User: I have a 63-residue minibinder, three helices, aimed at an N-acetyltransferase domain-containing protein. How does it sit?
Target sequence: MRLIETWLADQERAFDLFAKFPAEETGFENPAAGMNRERFAAYVRGLRDESLGVGLPDGWVPATKYILVNDEGDYVGIFNLRHRLTDFLRNGPGHIGYGVAREYRGHGYATAGLKLTLAKARELGIKEAYLSVHKTNPASLAVQQHCGARIDHEDKTEYYTRIATCTESDGLYARGD
Starting binder sequence: SEEEEVEREFEEAKRKARRFSNNEHLMKLVGLVKNASGPERRRLLDELIEKYEEVKEIFDKLV

Backbone model:
Amino acid sequence: MRLIETWLADQERAFDLFAKFPAEETGFENPAAGMNRERFAAYVRGLRDESLGVGLPDGWVPATKYILVNDEGDYVGIFNLRHRLTDFLRNGPGHIGYGVAREYRGHGYATAGLKLTLAKARELGIKEAYLSVHKTNPASLAVQQHCGARIDHEDKTEYYTRIATCTESDGLYARGD
Amino acid sequence: SEEEEVEREFEEAKRKARRFSNNEHLMKLVGLVKNASGPERRRLLDELIEKYEEVKEIFDKLV
């Protein structure tokens, strides 16, 4: 299994994958919901700029949107990685949001994709990834906990979780303060 | 009650705002409403709703 940047993927297959997700689903937000192919192509060009941090509208933080490709070559999920957090994102969606297409759920793809995305976060220097999960989505919480998440705090609707992106030994000696 | 109405409206506004969660100004307002109370919360909620429409308009022009 591997992650591919959305703009490097096959665009018809990327369009088909994104079309499977509603605008708002617990644990995943899809700004491209309902787009035709022309608007989707413009959206994907914007994703490249967002990943490079180039020409972003006021207030946008850099982020990379990945597609998870399984060993059969199927496009099974979308994983978004924000490159940094402002204080407000720490109590919101955090670094990572993701969704697996309904027909591919129950195969371990969410766990595999999250592990791959955590590795990308580590490459960016993120030592502790921040996520959230809606309390009505226990499957997503279980995926995060399987990846080593701890619940840091909660509000009425969400758990706010943290996942270390480094090994135990790296974490021990890296803290040397 | 007024507080219950504000909470319901905030949950809806928060849900909508997550569509553009990469925008830090929008997420700042979500945080401010979450932590506010009374008349200040109503004012901040109205500001959040207005900012959402502004961000959505910008996004719609880019795509």

Reply: Helix 1 runs along the target's acidic stretch: binder R18 pairs with target E29 and E158, and K14 hydrogen-bonds to target T157. In the loop after it, binder N22 hydrogen-bonds to target E50 and R82, and N23 to the backbone of target D58. On helix 2, binder K34 pairs with target D155. On helix 3, binder F59 packs against target P31, M35 and Y43, while D60 pairs with target R39. Structures and outcomes here are all computed, not measured, so experiments could disagree.

User: Trial 1 is S21F/L62M. What do the old residues do?

Reply: Binder S21, in the loop, hydrogen-bonds to target R82 and rests on target P93. L62, on helix 3, packs on target P57. The pair brings a predicted loss, so the starting design remains the running best. The model finds no reliable placement for the variant, so new contacts can't be read. Phenylalanine is far bulkier than serine, which may be part of the problem.

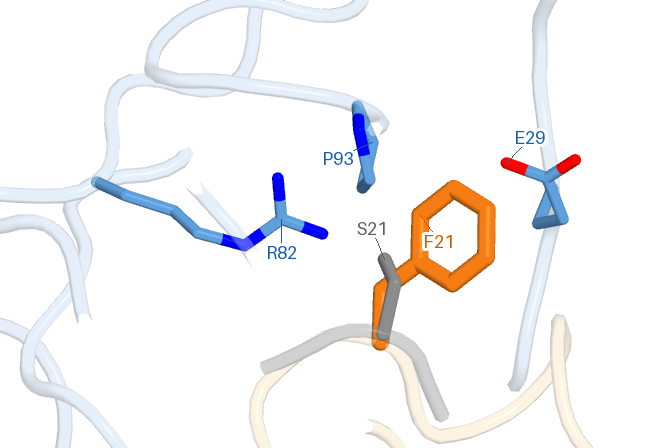
S21F in close-up, with the old side chain gray, the new one orange and target residues E29, R82 and P93 blue. Throughout, dashed lines are the polar contacts of just the one model drawn; some don't hold up in repeat predictions, and the text doesn't count them.

User: Trial 2 is E11L/H25N. Does either matter?

Reply: Binder E11, on helix 1, only grazes target T157. H25, on helix 2, hydrogen-bonds to target D58 and packs on D58 and G59. Predicted affinity increases, and both replacements join the running best. L11 still only grazes T157, while N25 keeps the hydrogen bond to D58 with a smaller side chain. These contacts don't explain the gain, nor show which replacement brings it.

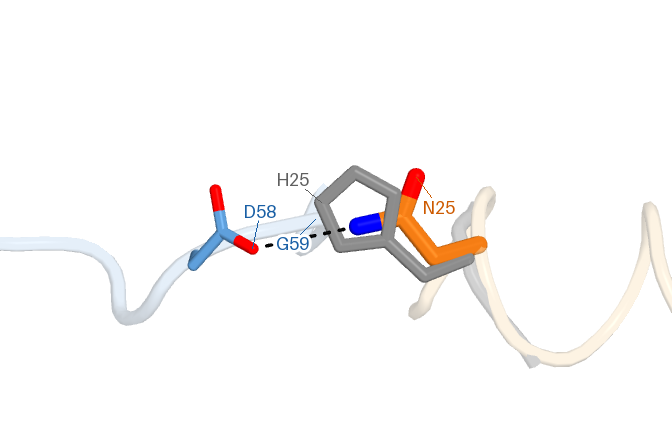
H25N in close-up beside target residues D58 and G59.

User: Trial 3 is K14L/N22F/V63N. What is being replaced?

Reply: K14 hydrogen-bonds to target T157. N22 bonds to target E50 and R82, packs on W60 and R82, and shares a backbone pairing with V61. V63, at the binder's end, packs on target M35 and Y43. Predicted affinity falls steeply, and the running best stands. No trustworthy pose emerges. Leucine and phenylalanine have no polar side-chain group to replace the lost hydrogen bonds, a likely contributor.

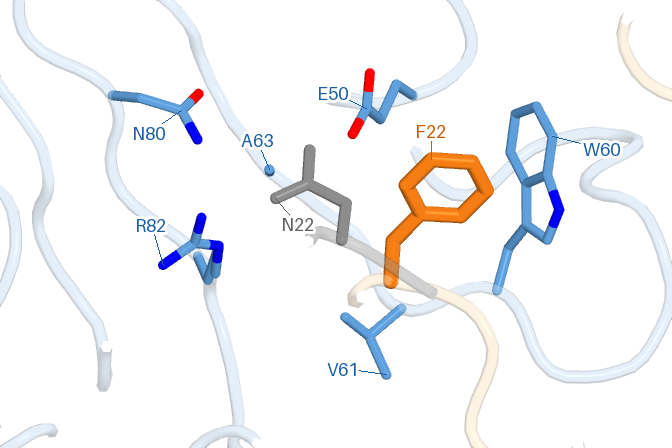
N22F in close-up with target residues E50, W60, V61, A63, N80 and R82.

User: Trial 4 is N22E/E24V/K34Y. What about this set?

Reply: N22 has the contacts just described. Binder E24, starting helix 2, pairs with target R84, packs on G59, V61 and L89, and has a backbone pairing with G59. K34 pairs with target D155 and hydrogen-bonds to Y160. The variant is expected to be a much weaker binder, so it is dropped. E22 gains a salt bridge with target R82 but sits near E50, V24 keeps the G59 pairing, and Y34 merely packs on D155. Repulsion between E22 and target E50 may contribute, though three replacements share the result.

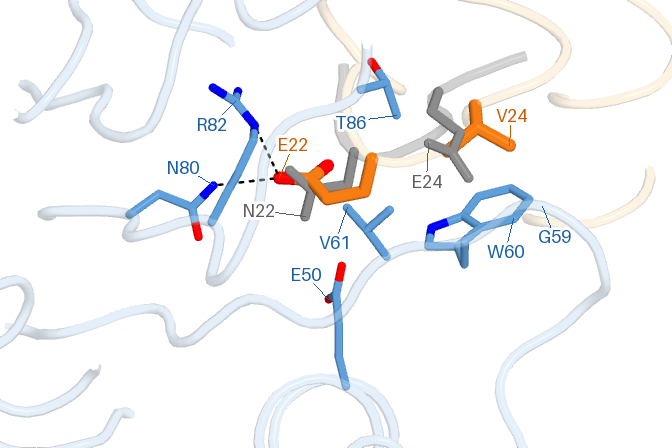
N22E and E24V in close-up with target residues E50, G59, W60, V61, N80, R82 and T86.

User: Trial 5 is N22Q/I58T/D60M. Glutamine looks like a mild change.

Reply: It keeps asparagine's amide on a longer chain. On helix 3, I58 packs on target P57, and D60 now barely reaches target R39. The result is a predicted loss, and the running best is unchanged. Yet Q22 keeps its bonds to target E50 and R82 and adds N80, T58 still packs on P57, and M60 packs on R39. The local contacts don't explain the drop; elsewhere, binder E7 loses a salt bridge with target K156 and K14 its bond to T157.

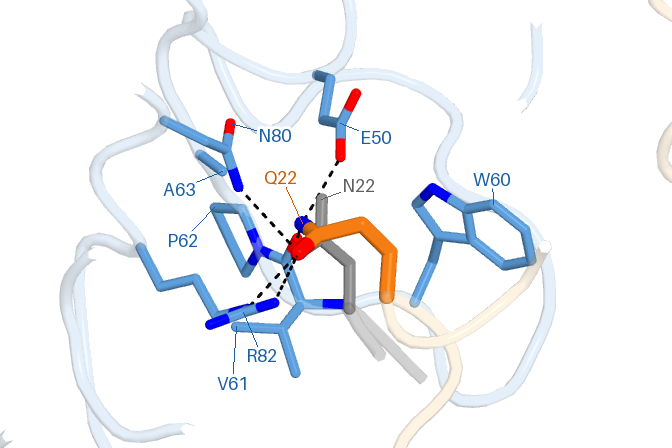
N22Q in close-up with target residues E50, W60, V61, P62, A63, N80 and R82.

User: Trial 6 is E24V/K28E, both on helix 2.

Reply: E24 still pairs with target R84 and lies against G59, V61 and L89; K28 packs on target F88. Predicted affinity is far lower, so neither replacement is kept. The pose is too uncertain to read. Valine offers no polar group where glutamate had one, a possible factor, but the trial can't separate the two.

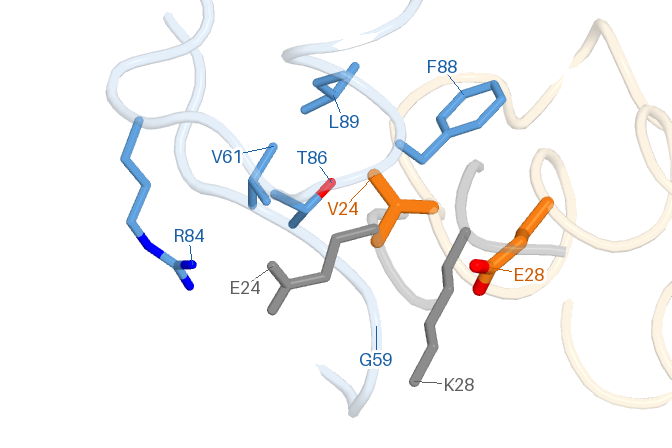
E24V and K28E in close-up with target residues G59, V61, R84, T86, F88 and L89.

User: Trial 7 is F20M/N23W, in the loop.

Reply: F20 packs on target W60. N23 hydrogen-bonds to the backbone of target D58 and packs on G59 and W60. This is a large predicted loss, and the running best holds. The model can't place the variant with confidence. Tryptophan is much larger than asparagine, so crowding is a plausible cause.

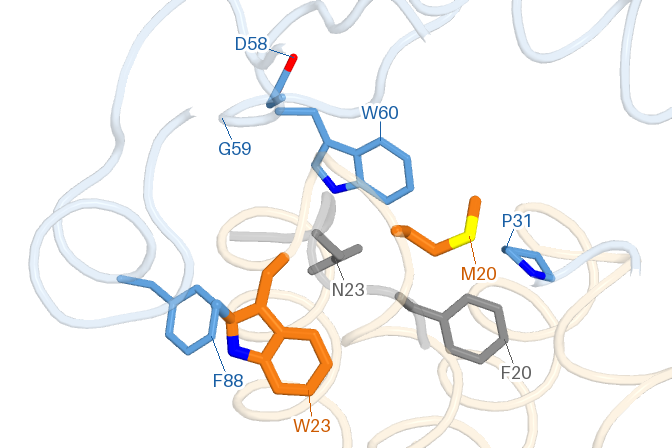
N23W and F20M in close-up with target residues P31, D58, G59, W60 and F88.

User: Trial 8 is K34W/L62R.

Reply: K34 holds target D155 by charge and Y160 by a hydrogen bond, while L62 barely meets target A42 and P57. The variant is expected to be a far weaker binder and isn't carried forward. W34 packs on target N91, D155 and Y160, and R62 packs on P57. More packing doesn't help here, perhaps because tryptophan lacks the positive charge that suits D155.

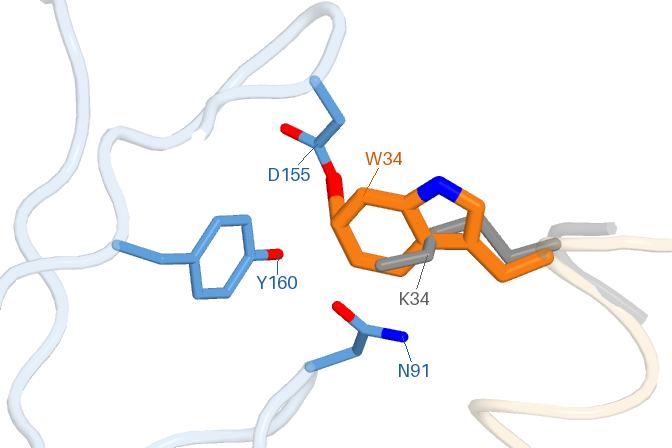
K34W in close-up with target residues N91, D155 and Y160.

User: Trial 9 is K28L/G31F, again on helix 2.

Reply: K28 packs on target F88; G31 has no steady target contact. There is a predicted gain, and both replacements enter the running best. L28 still packs on F88, and F31 now covers target N91. That added aromatic surface is a reasonable explanation, though the two weren't tested apart.

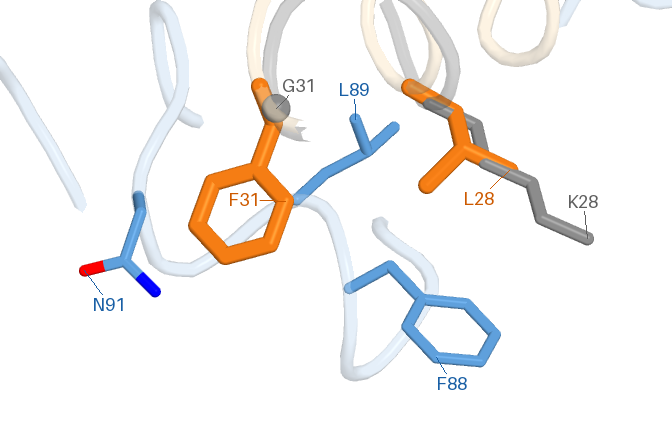
K28L and G31F in close-up with target residues F88, L89 and N91.

User: Trial 10 is L11V/N23P.

Reply: L11 only grazes target T157; N23 still bonds to the backbone of D58 and packs on G59 and W60. Predicted affinity drops sharply, leaving the running best as it was. No dependable pose results. Proline's side chain can't replace asparagine's hydrogen bond, which probably hurts.

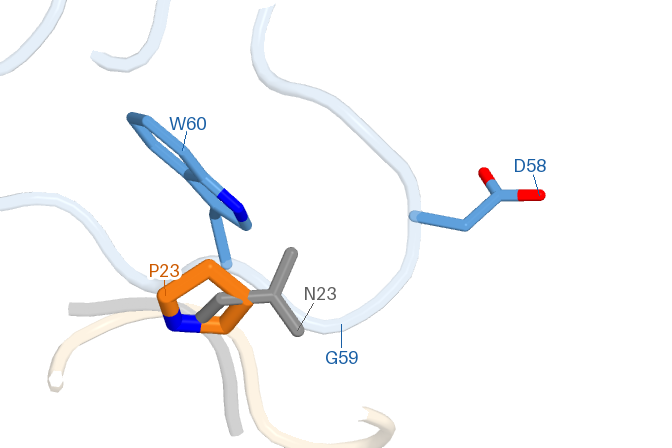
N23P in close-up with target residues D58, G59 and W60.

User: Trial 11 is R18K/E24Y/F31L.

Reply: R18, on helix 1, pairs with target E29 and E158. Binder E24 packs on target G59 and V61 and keeps its backbone pairing with G59, and F31 packs on N91. The variant is predicted to have lower affinity, so it is set aside. K18 packs on target E24 instead, Y24 reaches further to T86 and L89, and L31 still touches N91. Losing R18's two salt bridges may outweigh the added packing.

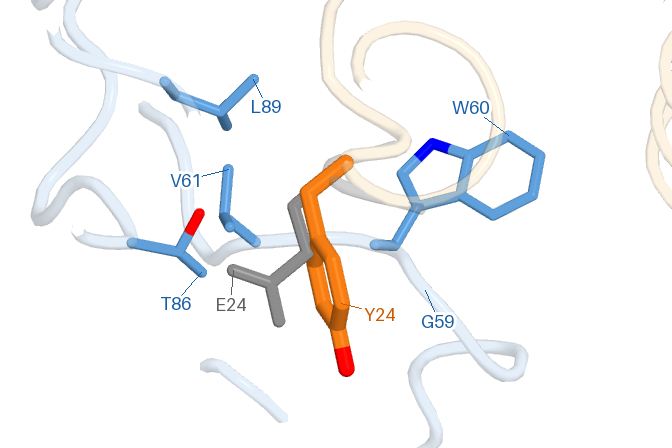
E24Y in close-up with target residues G59, W60, V61, T86 and L89.

User: Trial 12 is N22H/F31A/D60E.

Reply: N22 now bonds to target E50, N80 and R82, F31 packs on N91, and D60 pairs with R39. It is a steep predicted loss, and the running best stays. The new contacts can't be read reliably. Alanine is too small to cover what phenylalanine did, one possible reason among three replacements.

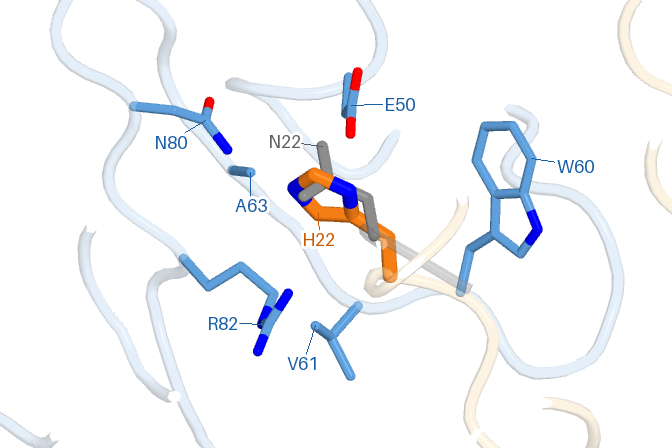
N22H in close-up with target residues E50, W60, V61, A63, N80 and R82.

User: Trial 13 is K16S/N22Y.

Reply: K16, on helix 1, barely meets target E24; N22 keeps its bonds to target E50, N80 and R82. Predicted affinity is again far lower, and nothing carries over. The model gives no firm pose. Tyrosine's bulk at position 22 is the likelier trouble, since K16 does so little.

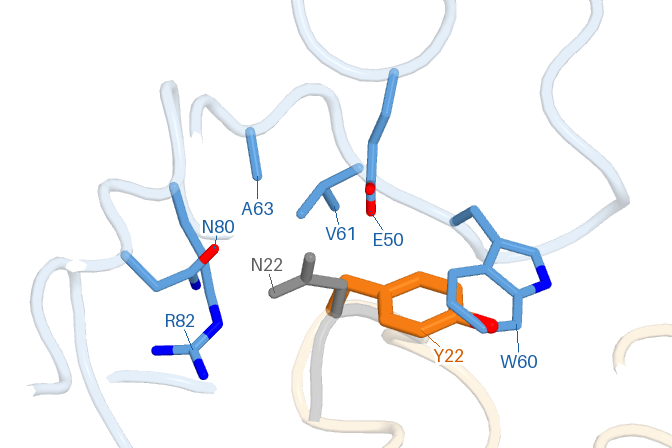
N22Y laid onto the earlier design's pose, with target residues E50, W60, V61, A63, N80 and R82.

User: Trial 14 is S21E/K34V.

Reply: S21 hydrogen-bonds to target R82 through both side chain and backbone and packs on P93. K34 pairs with target D155 and bonds to Y160. Expect a much weaker binder; the running best survives. Its pose is unclear. Valine has no charge to offer D155, which plausibly contributes.

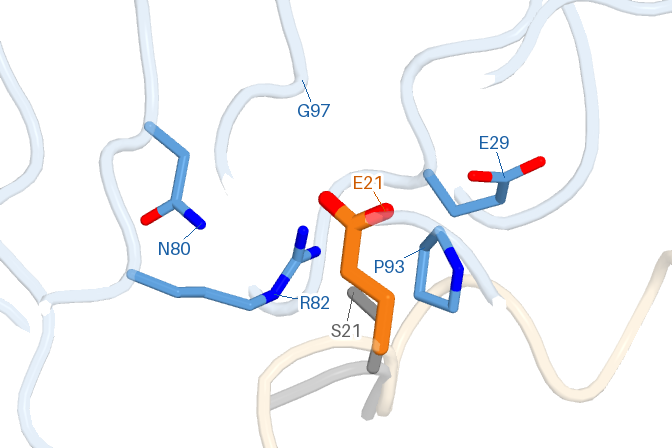
S21E laid onto the earlier design's pose, with target residues E29, N80, R82, P93 and G97.

User: Trial 15 is K14A/F59Y.

Reply: K14 bonds to target T157 and pairs with E158, while F59 packs on P31, M35 and Y43. A large predicted loss follows, and neither replacement is adopted. No confident arrangement appears. Alanine can't supply K14's charge, but tyrosine's extra polar group may matter too.

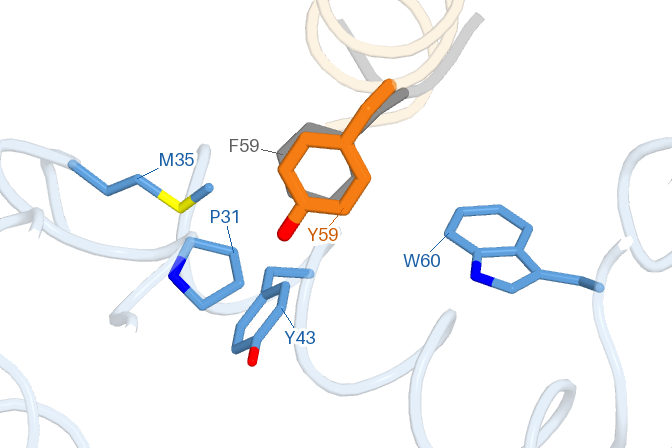
F59Y in close-up with target residues P31, M35, Y43 and W60.

User: Trial 16 is N23H/E24V.

Reply: N23 bonds to the backbone of target D58 and packs on G59 and W60; binder E24 sits on target G59 and V61. Predicted affinity decreases greatly, so the running best remains. The pose can't be trusted. Histidine's larger ring may fit poorly in asparagine's place, though valine shares the outcome.

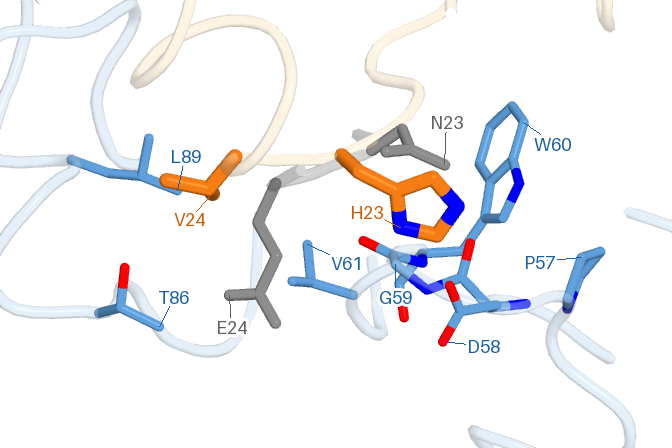
E24V and N23H laid onto the earlier design's pose, with target residues P57, D58, G59, W60, V61, T86 and L89.

User: Trial 17 is R19L/S21A/L28E.

Reply: R19, ending helix 1, packs on target A23 and P31 and bonds to the backbone of P31. S21 bonds to target R82 and packs on P93, and L28 packs on F88. Predicted affinity is higher, and all three replacements are kept. L19 also reaches target E29, A21 keeps P93 but loses the R82 bonds, and E28 stays on F88. Wider packing by L19 may help, but the credit can't be divided.

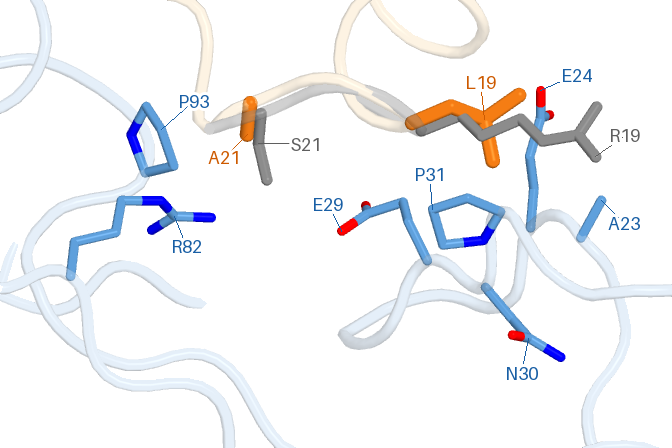
R19L and S21A in close-up with target residues A23, E24, E29, N30, P31, R82 and P93.

User: Trial 18 is E24T/D46E.

Reply: Binder E24 packs on target G59, V61, T86 and L89 and pairs with the backbone of G59. D46, on helix 3, has no steady target contact. The variant is expected to be a stronger binder and becomes the running best. T24 keeps the G59 pairing and adds a hydrogen bond to target T86, the likeliest source of the gain, since E46 touches nothing steadily either.

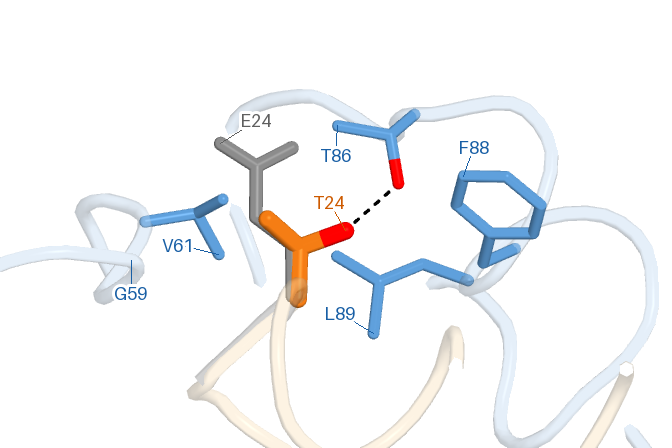
E24T in close-up with target residues G59, V61, T86, F88 and L89.

User: So which design ends up best, and what does this target want?

Reply: The product of trial 18 is the overall best, with predicted affinity far higher than the starting design's.
Final binder sequence: SEEEEVEREFLEAKRKARLFANNTNLMELVFLVKNASGPERRRLLEELIEKYEEVKEIFDKLV

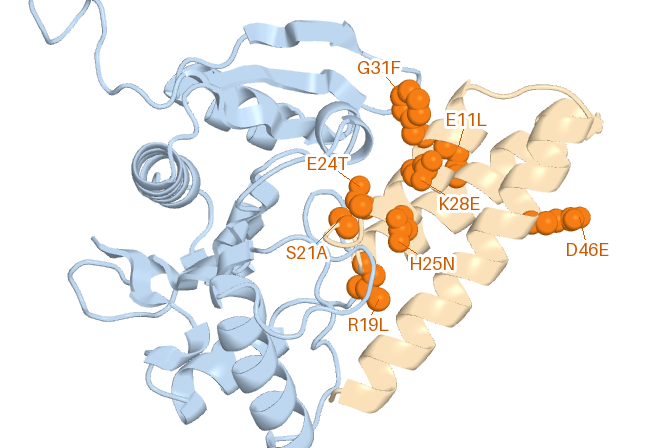
The whole final complex, target pale blue and binder pale orange, with the side chains that differ from the start as orange spheres.

The predictions favor keeping asparagine at binder positions 22 and 23, where it meets target E50, R82 and the backbone of D58. Every substitute tried there loses, though always alongside other replacements. They also favor positive charge at 14, 18 and 34, facing target E158, E29 and D155; at 34, tyrosine, tryptophan and valine all appear in losing sets.

Position 21 seems to want a small residue: alanine belongs to a gain, phenylalanine and glutamate to losses. At 24, threonine looks better than valine, which loses in three different sets. Phenylalanine at 31 suits the surface by target F88 and N91, while leucine and alanine there come with losses. Leucine at 19 is acceptable against target P31. Position 28 is more forgiving, since leucine and glutamate each appear in a gain.

On helix 3, the safer choice is to keep F59 and V63 greasy against target M35 and Y43, and D60 opposite R39. Above all, avoid bulk in the 21–23 loop and avoid trading the charged contacts for packing alone. Most replacements were tested together, so these are leanings rather than rules.